Interviewer: The target is a probable nicotinate-nucleotide adenylyltransferase from Helicobacter: MVVLFGGSFDPPHLGHLEIIKRLDSSYKRVIVIPAFCNPFKSMPLAPIHTRIAWLKELCTDYLRVEISDFEARANRVVYAIEYVRHYASKYGEIGLALGSDALESLPRWKEASELAQLAKIVPLVRDFGACETPQTSSSQTEMTTQTQKLDSRYSTTKPLHITGFPISSTQIRAAIARGEFEQVAHWVPPSIVPCMRKIYYNIR

The starting design is a nanobody, numbered sequentially along its chain: QVQLQESGGGLVQAGGSLRLSCAASGSISRGAIWTWYRQAPGKQREWVATMDSSGATVYASSVEGRFTLSRDNAKNTVYLQMNSLKPEDTAVYYCNLFEKRGNYWGQGTQVTVSS

Predicted starting complex, target first:
């Protein structure tokens, strides 16, 4: 099965790489799809071609991973149903890898009923409390169990359990903008750091 | 399955130097990201330095200019050269390897810097 993994990747970080490597080990092909812009959010701060270039560099050694330029070529707001249609027509059986926040919002997505017919959902469950380090459990009160069931319209795979990192792109961008990069440095691969710091420090 | 073994820790006087090694047993992917952490007694584990597969490095400000991260791909080993050591560098040092097949931790090596 070919699996789609969408996101802003603004910037990509080790939490994204953990998901990508687990998908690469579990599926025939992984298509990572950087978003041009979410229709209900501000434009991502890093240009989409920069985010694609970062992902290509970070994923060089993942043989089953493709970094898609679908949304970059569209050069406009793209809804998930558009790339789901495209990749379903190309590969037939496809999966859509979604974390908990995306799963919760999925019924509100544009053309959600058609999306449910075209793609099997691959739930991503992050296991924060199973880590060998006590520090990862101190920031989270939420157990890493699947607490919500999807609507019966959706076909789902067995959940994919991912080592959770307490990392977000929003936290990384905020730390760099405040001149506090060291607080987030261990979450970002060094090869993208010089470019990434220039982009996010100059936010006005 | 990859196993990591740290070595090179010990007792050193302030201003001295140590070189830590982290050797991976078995085959590792070319996409490896190597990280050193340290943990002093009663404190949280602290990030020290990271090297990604391109060889690019980033250091914590507390060690930048004093510590140098390097690797020998033929030996599947990374090194942490620690110069101008301070008592504040006293900790157990842990090696981490993030690569295509897994996320691996070593058992740690003790570094003690005396005044």

How does it sit?

Designer: Its CDR1 meets the target's Asp61 and Pro189, CDR2 covers Pro190, Ser191 and Val193, and CDR3 rests on Leu17, Glu18, Lys21 and Tyr62. The framework reaches the target's Glu132, Glu182, Ala185 and His186. All structures and binding effects here are computed, not measured.

Interviewer: The binder's Lys100, in CDR3, lies against the target's Tyr62. What does p.Lys100Trp do to binding?

Designer: Binding is predicted to weaken. No reliable pose emerges, so the contacts can't explain why.

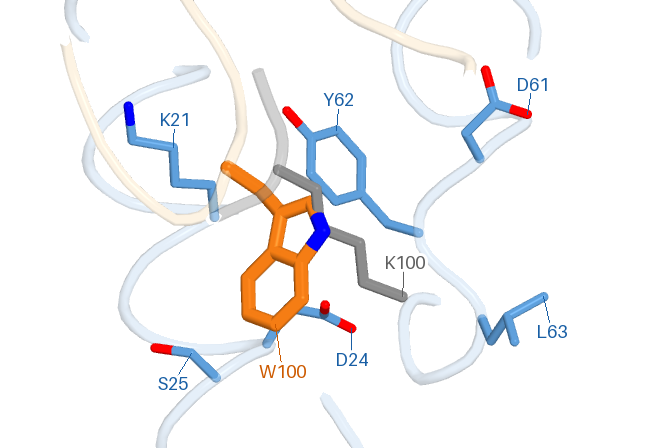
The p.Lys100Trp variant is overlaid on the earlier pose near Lys21, Asp24 and Tyr62, with the old side chain gray, the new orange and target residues blue. Dashes in these pictures mark polar contacts in a single prediction; the text counts only contacts that most of the models share.

Interviewer: Asp52, in CDR2, touches the target's Pro190 and hydrogen-bonds to Ser191's side chain and backbone. Is p.Asp52Val neutral?

Designer: No, it's predicted to be detrimental, and the pose becomes uncertain. Valine's side chain cannot hydrogen-bond, which may be the cost.

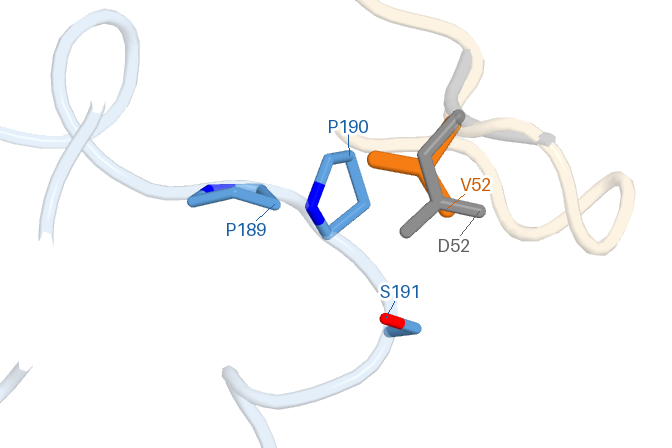
The p.Asp52Val variant is overlaid on the earlier pose beside Pro190 and Ser191.

Interviewer: Ser54, also in CDR2, only grazes the target's Ser191. Would p.Ser54Arg hurt?

Designer: No, it should help greatly, and this design becomes the current lead. The long, positive arginine forms a salt bridge with the target's Glu57, and the binder's Ser53 gains a hydrogen bond to Asp61. Together these probably anchor CDR2.

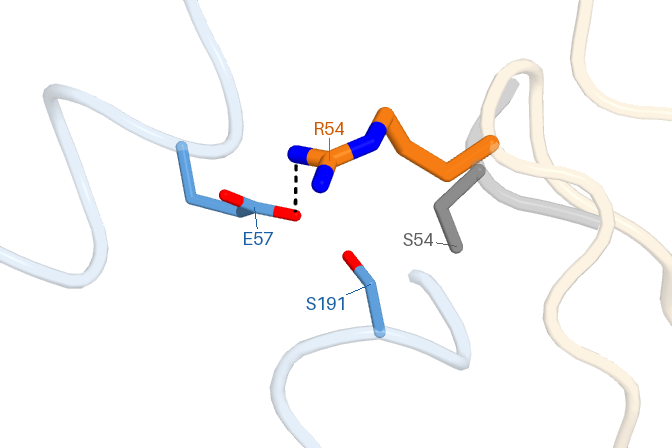
Position 54 is shown for p.Ser54Arg with the target's Glu57 and Ser191.

Interviewer: CDR2's Val58 rests on the target's Pro190 and Val193. Is p.Val58Ile likely to harm the interaction?

Designer: No, predicted binding stays about the same. Isoleucine also reaches the target's Phe181, apparently to little benefit, so the current lead keeps valine.

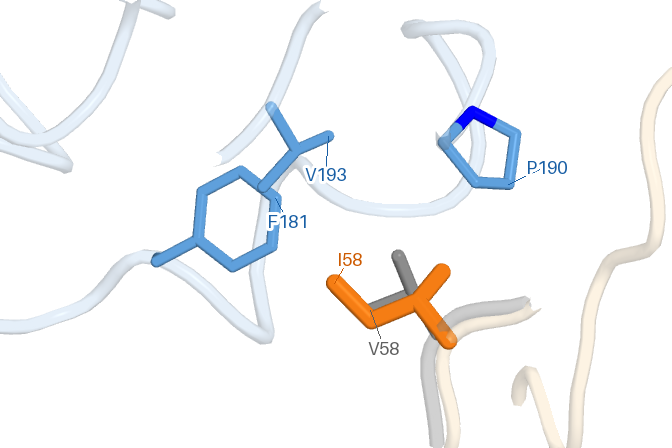
The p.Val58Ile mutation is shown against Phe181, Pro190 and Val193.

Interviewer: Gly31, in CDR1, hydrogen-bonds through its backbone to the target's Asp61. Should I expect p.Gly31Glu to leave binding intact?

Designer: Expect a large change for the worse, with no dependable pose. The spot may have little room for a side chain, and a negative charge beside Asp61 could add repulsion.

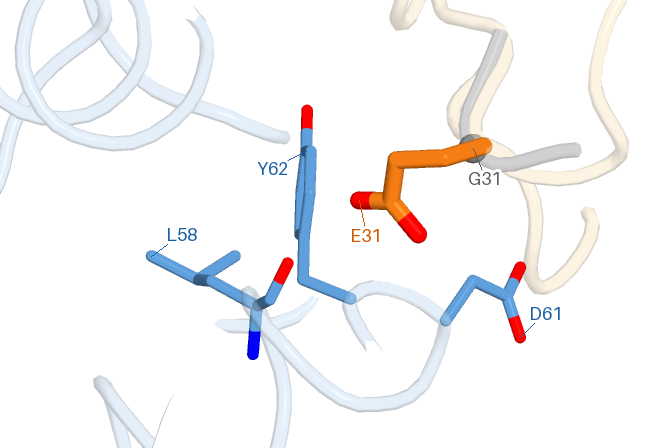
The p.Gly31Glu mutation is shown near Leu58, Asp61 and Tyr62.

Interviewer: CDR1's Ile33 sits against the target's Pro189. What consequence does p.Ile33Val have?

Designer: Predicted binding becomes much weaker, and the placement is unreliable. Valine is one carbon smaller, so perhaps it fills the space against the proline poorly.

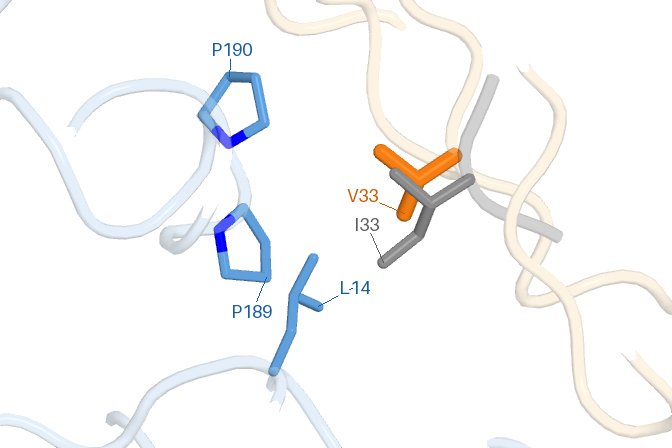
The p.Ile33Val mutation is shown near Leu14, Pro189 and Pro190.

Interviewer: At that same Pro189 contact, is p.Ile33Leu neutral?

Designer: No, it's computed to be detrimental. Leucine still touches Pro189, and the binder's Arg54 gains a hydrogen bond to Thr60, but Ser53 loses its bond to Asp61. Leucine matches isoleucine in size and branches differently, so shape probably matters too.

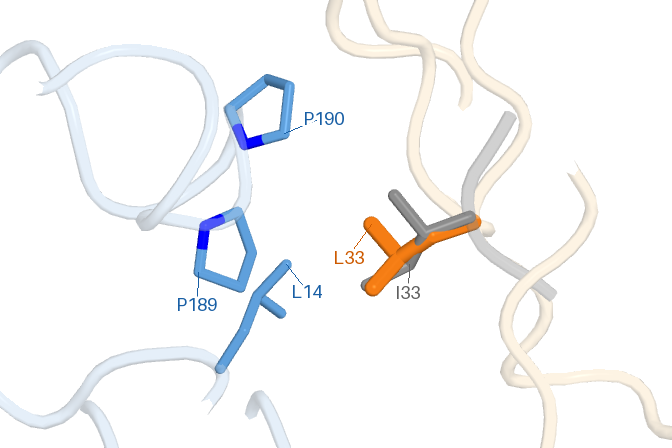
The p.Ile33Leu mutation is shown near Leu14, Pro189 and Pro190.

Interviewer: Back at Gly31, with its backbone bond to the target's Asp61, would p.Gly31Tyr hurt?

Designer: Yes, it's predicted to hurt. Tyrosine lies against the target's Leu58 and Asp61, but the backbone bond disappears, as does Ser53's bond to Asp61. The ring may push the loops out of position.

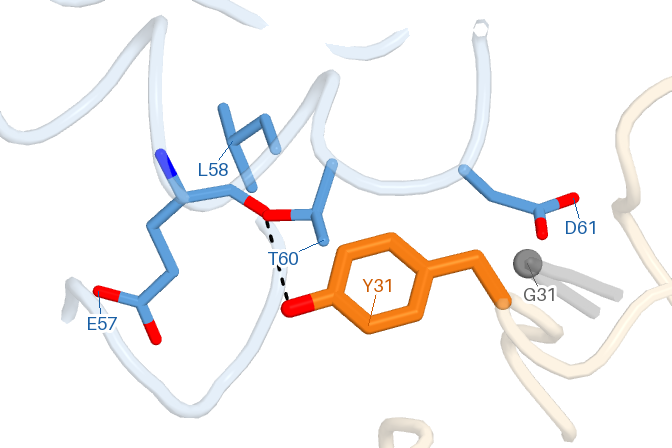
The p.Gly31Tyr mutation is shown with Glu57, Leu58, Thr60 and Asp61.

Interviewer: In the current lead, which carries Arg54, Lys100 touches the target's Tyr62 and forms a salt bridge with Asp24. Is p.Lys100Trp likely to hurt here?

Designer: No, it should actually help, and this becomes the current lead. Tryptophan spreads across the target's Lys21, Asp24, Ser25 and Tyr62 and hydrogen-bonds to Asp24, while the binder's Arg30 gains a hydrogen bond to Asp61's backbone. The broad ring seems to repay the lost salt bridge. This same mutation fares worse in the starting design, so Arg54 may settle the binder into a pose that suits it.

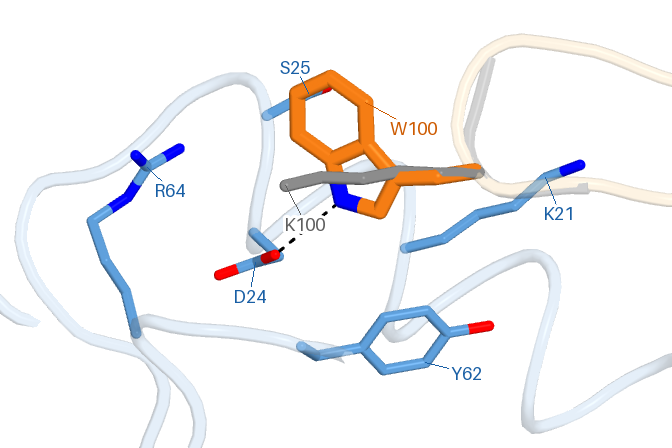
The p.Lys100Trp mutation is shown among Lys21, Asp24, Ser25 and Tyr62.

Interviewer: With Trp100 in place, Val58 still rests on the target's Pro190 and Val193. Does p.Val58Ile change binding now?

Designer: It leaves predicted binding essentially intact. Isoleucine again adds contact with Phe181, suggesting that either small hydrophobic residue suffices. The current lead stands.

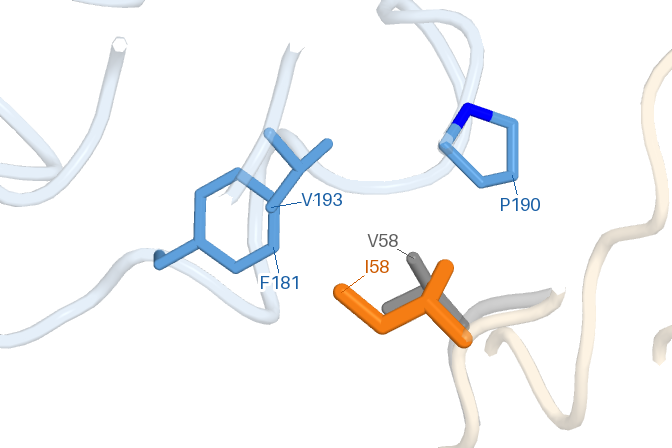
The p.Val58Ile mutation is shown beside Phe181, Pro190 and Val193.

Interviewer: Gly102, in CDR3, makes a backbone hydrogen bond to the target's Lys21. What follows from p.Gly102Val?

Designer: Modelled binding becomes far weaker, without a trustworthy pose. Glycine allows backbone angles that other residues resist, and the loop may need those to meet Lys21.

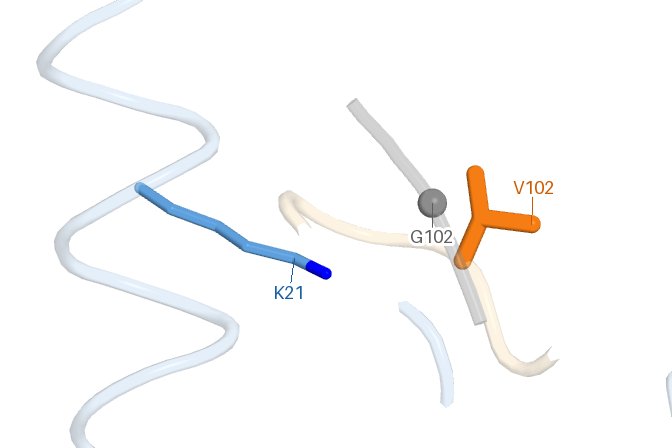
The p.Gly102Val variant is overlaid on the earlier pose beside Lys21.

Interviewer: Gly31 now only brushes the target's Asp61. Is p.Gly31Ser neutral?

Designer: No, it's predicted to be highly detrimental. Serine touches and hydrogen-bonds to the target's Tyr62, but the binder's Ser53 loses Asp61, and its Phe98 loses Leu17 and Lys21. Even a small side chain seems to shift the binder, so glycine's compactness or flexibility probably matters.

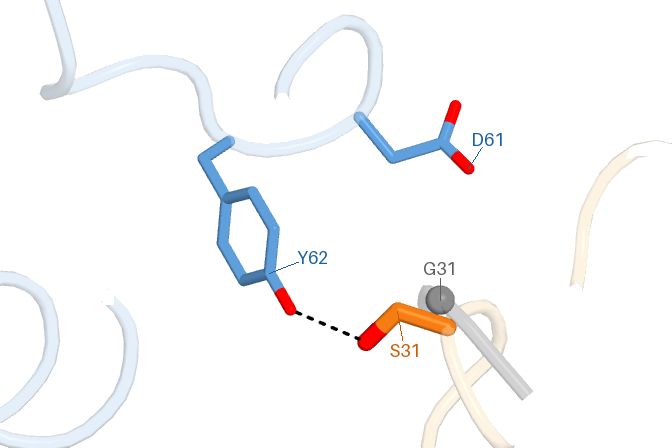
The p.Gly31Ser mutation is shown with Asp61 and Tyr62.

Interviewer: Returning to Gly102 and its backbone bond to the target's Lys21, would p.Gly102Asp hurt?

Designer: Yes, it's predicted to hurt badly, and no convincing pose results. Aspartate could in principle pair with lysine, but it fares poorly just as valine does, which points to a need for glycine itself.

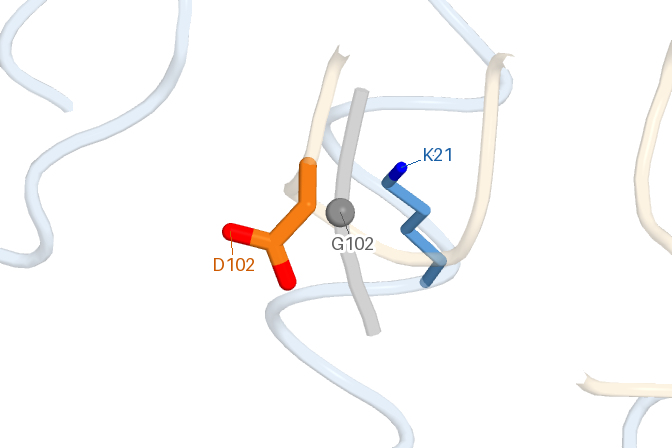
The p.Gly102Asp variant is overlaid on the earlier pose beside Lys21.

Interviewer: CDR3's Phe98 nestles among the target's Leu14, Leu17, Glu18, Lys21 and Phe165. Is p.Phe98Leu likely to harm the interaction?

Designer: Yes, it likely does a great deal of harm, and the modelled pose is doubtful. Leucine is hydrophobic too, but presumably cannot cover this patch as the larger, flat ring does.

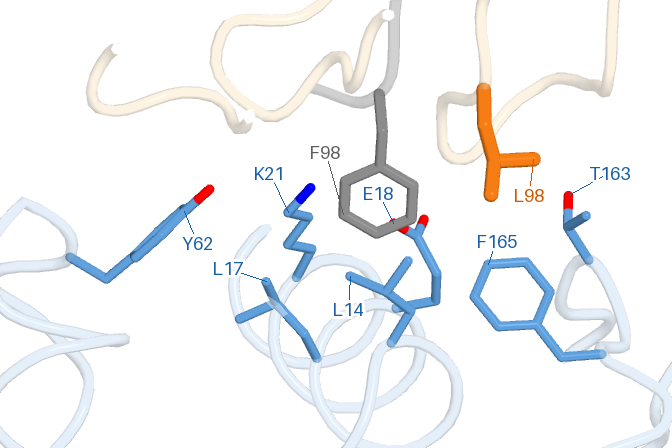
The p.Phe98Leu mutation is shown among Leu14, Leu17, Glu18, Lys21 and Phe165.

Interviewer: Asp52 still touches the target's Pro190 and hydrogen-bonds to Ser191. Should I expect p.Asp52Leu to leave binding intact?

Designer: Expect it to become much worse, with no clear placement. Leucine is close to aspartate in shape but nonpolar. Alongside the valine result, that suggests the hydrogen bonds are what count.

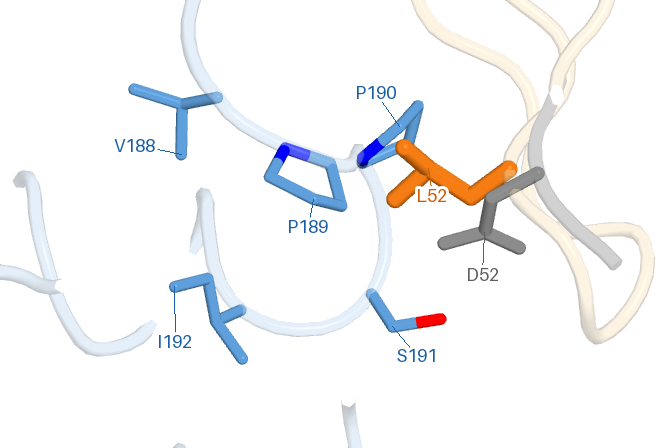
The p.Asp52Leu variant is overlaid on the earlier pose near Pro189, Pro190 and Ser191.

Interviewer: Which design comes out best overall?

Designer: The one carrying p.Ser54Arg + p.Lys100Trp, predicted to bind far better than the start, with a confidently modelled interface: QVQLQESGGGLVQAGGSLRLSCAASGSISRGAIWTWYRQAPGKQREWVATMDSRGATVYASSVEGRFTLSRDNAKNTVYLQMNSLKPEDTAVYYCNLFEWRGNYWGQGTQVTVSS

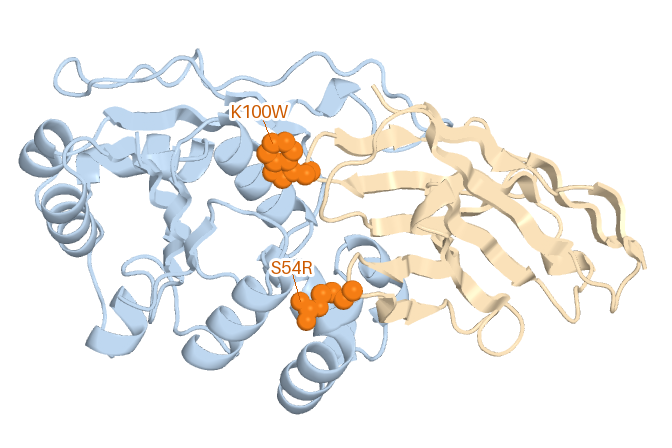
The final complex shows the target in pale blue, the binder in pale orange and the changed side chains as orange spheres.

Interviewer: What does this target want from a binder?

Designer: In CDR3, the predictions favor aromatic rings: Phe98 in the patch around the target's Leu17 and Phe165, and Trp100 between Asp24 and Tyr62, provided Arg54 is present.

In CDR2, they favor Asp52 hydrogen-bonding to the target's Ser191, Ser53 bonding to Asp61, and valine or isoleucine at 58 against Pro190. They also favor arginine at 54, although its salt bridge to Glu57 is not among the final model's contacts, so its lasting role is uncertain.

In CDR1, they favor Ile33 against the target's Pro189. Arg30 meets Asp61, and the framework's Tyr37, Trp47 and Ser61 cover the target's Glu182, Ala185 and His186, though those binder positions are untested.

They argue against replacing the binder's Gly31 or Gly102, making position 52 hydrophobic, shrinking Phe98, or swapping Ile33 even for a close relative. They also discourage trading Ser53's bond to Asp61 for a new contact nearby, since each variant seen to lose it is predicted to bind less well.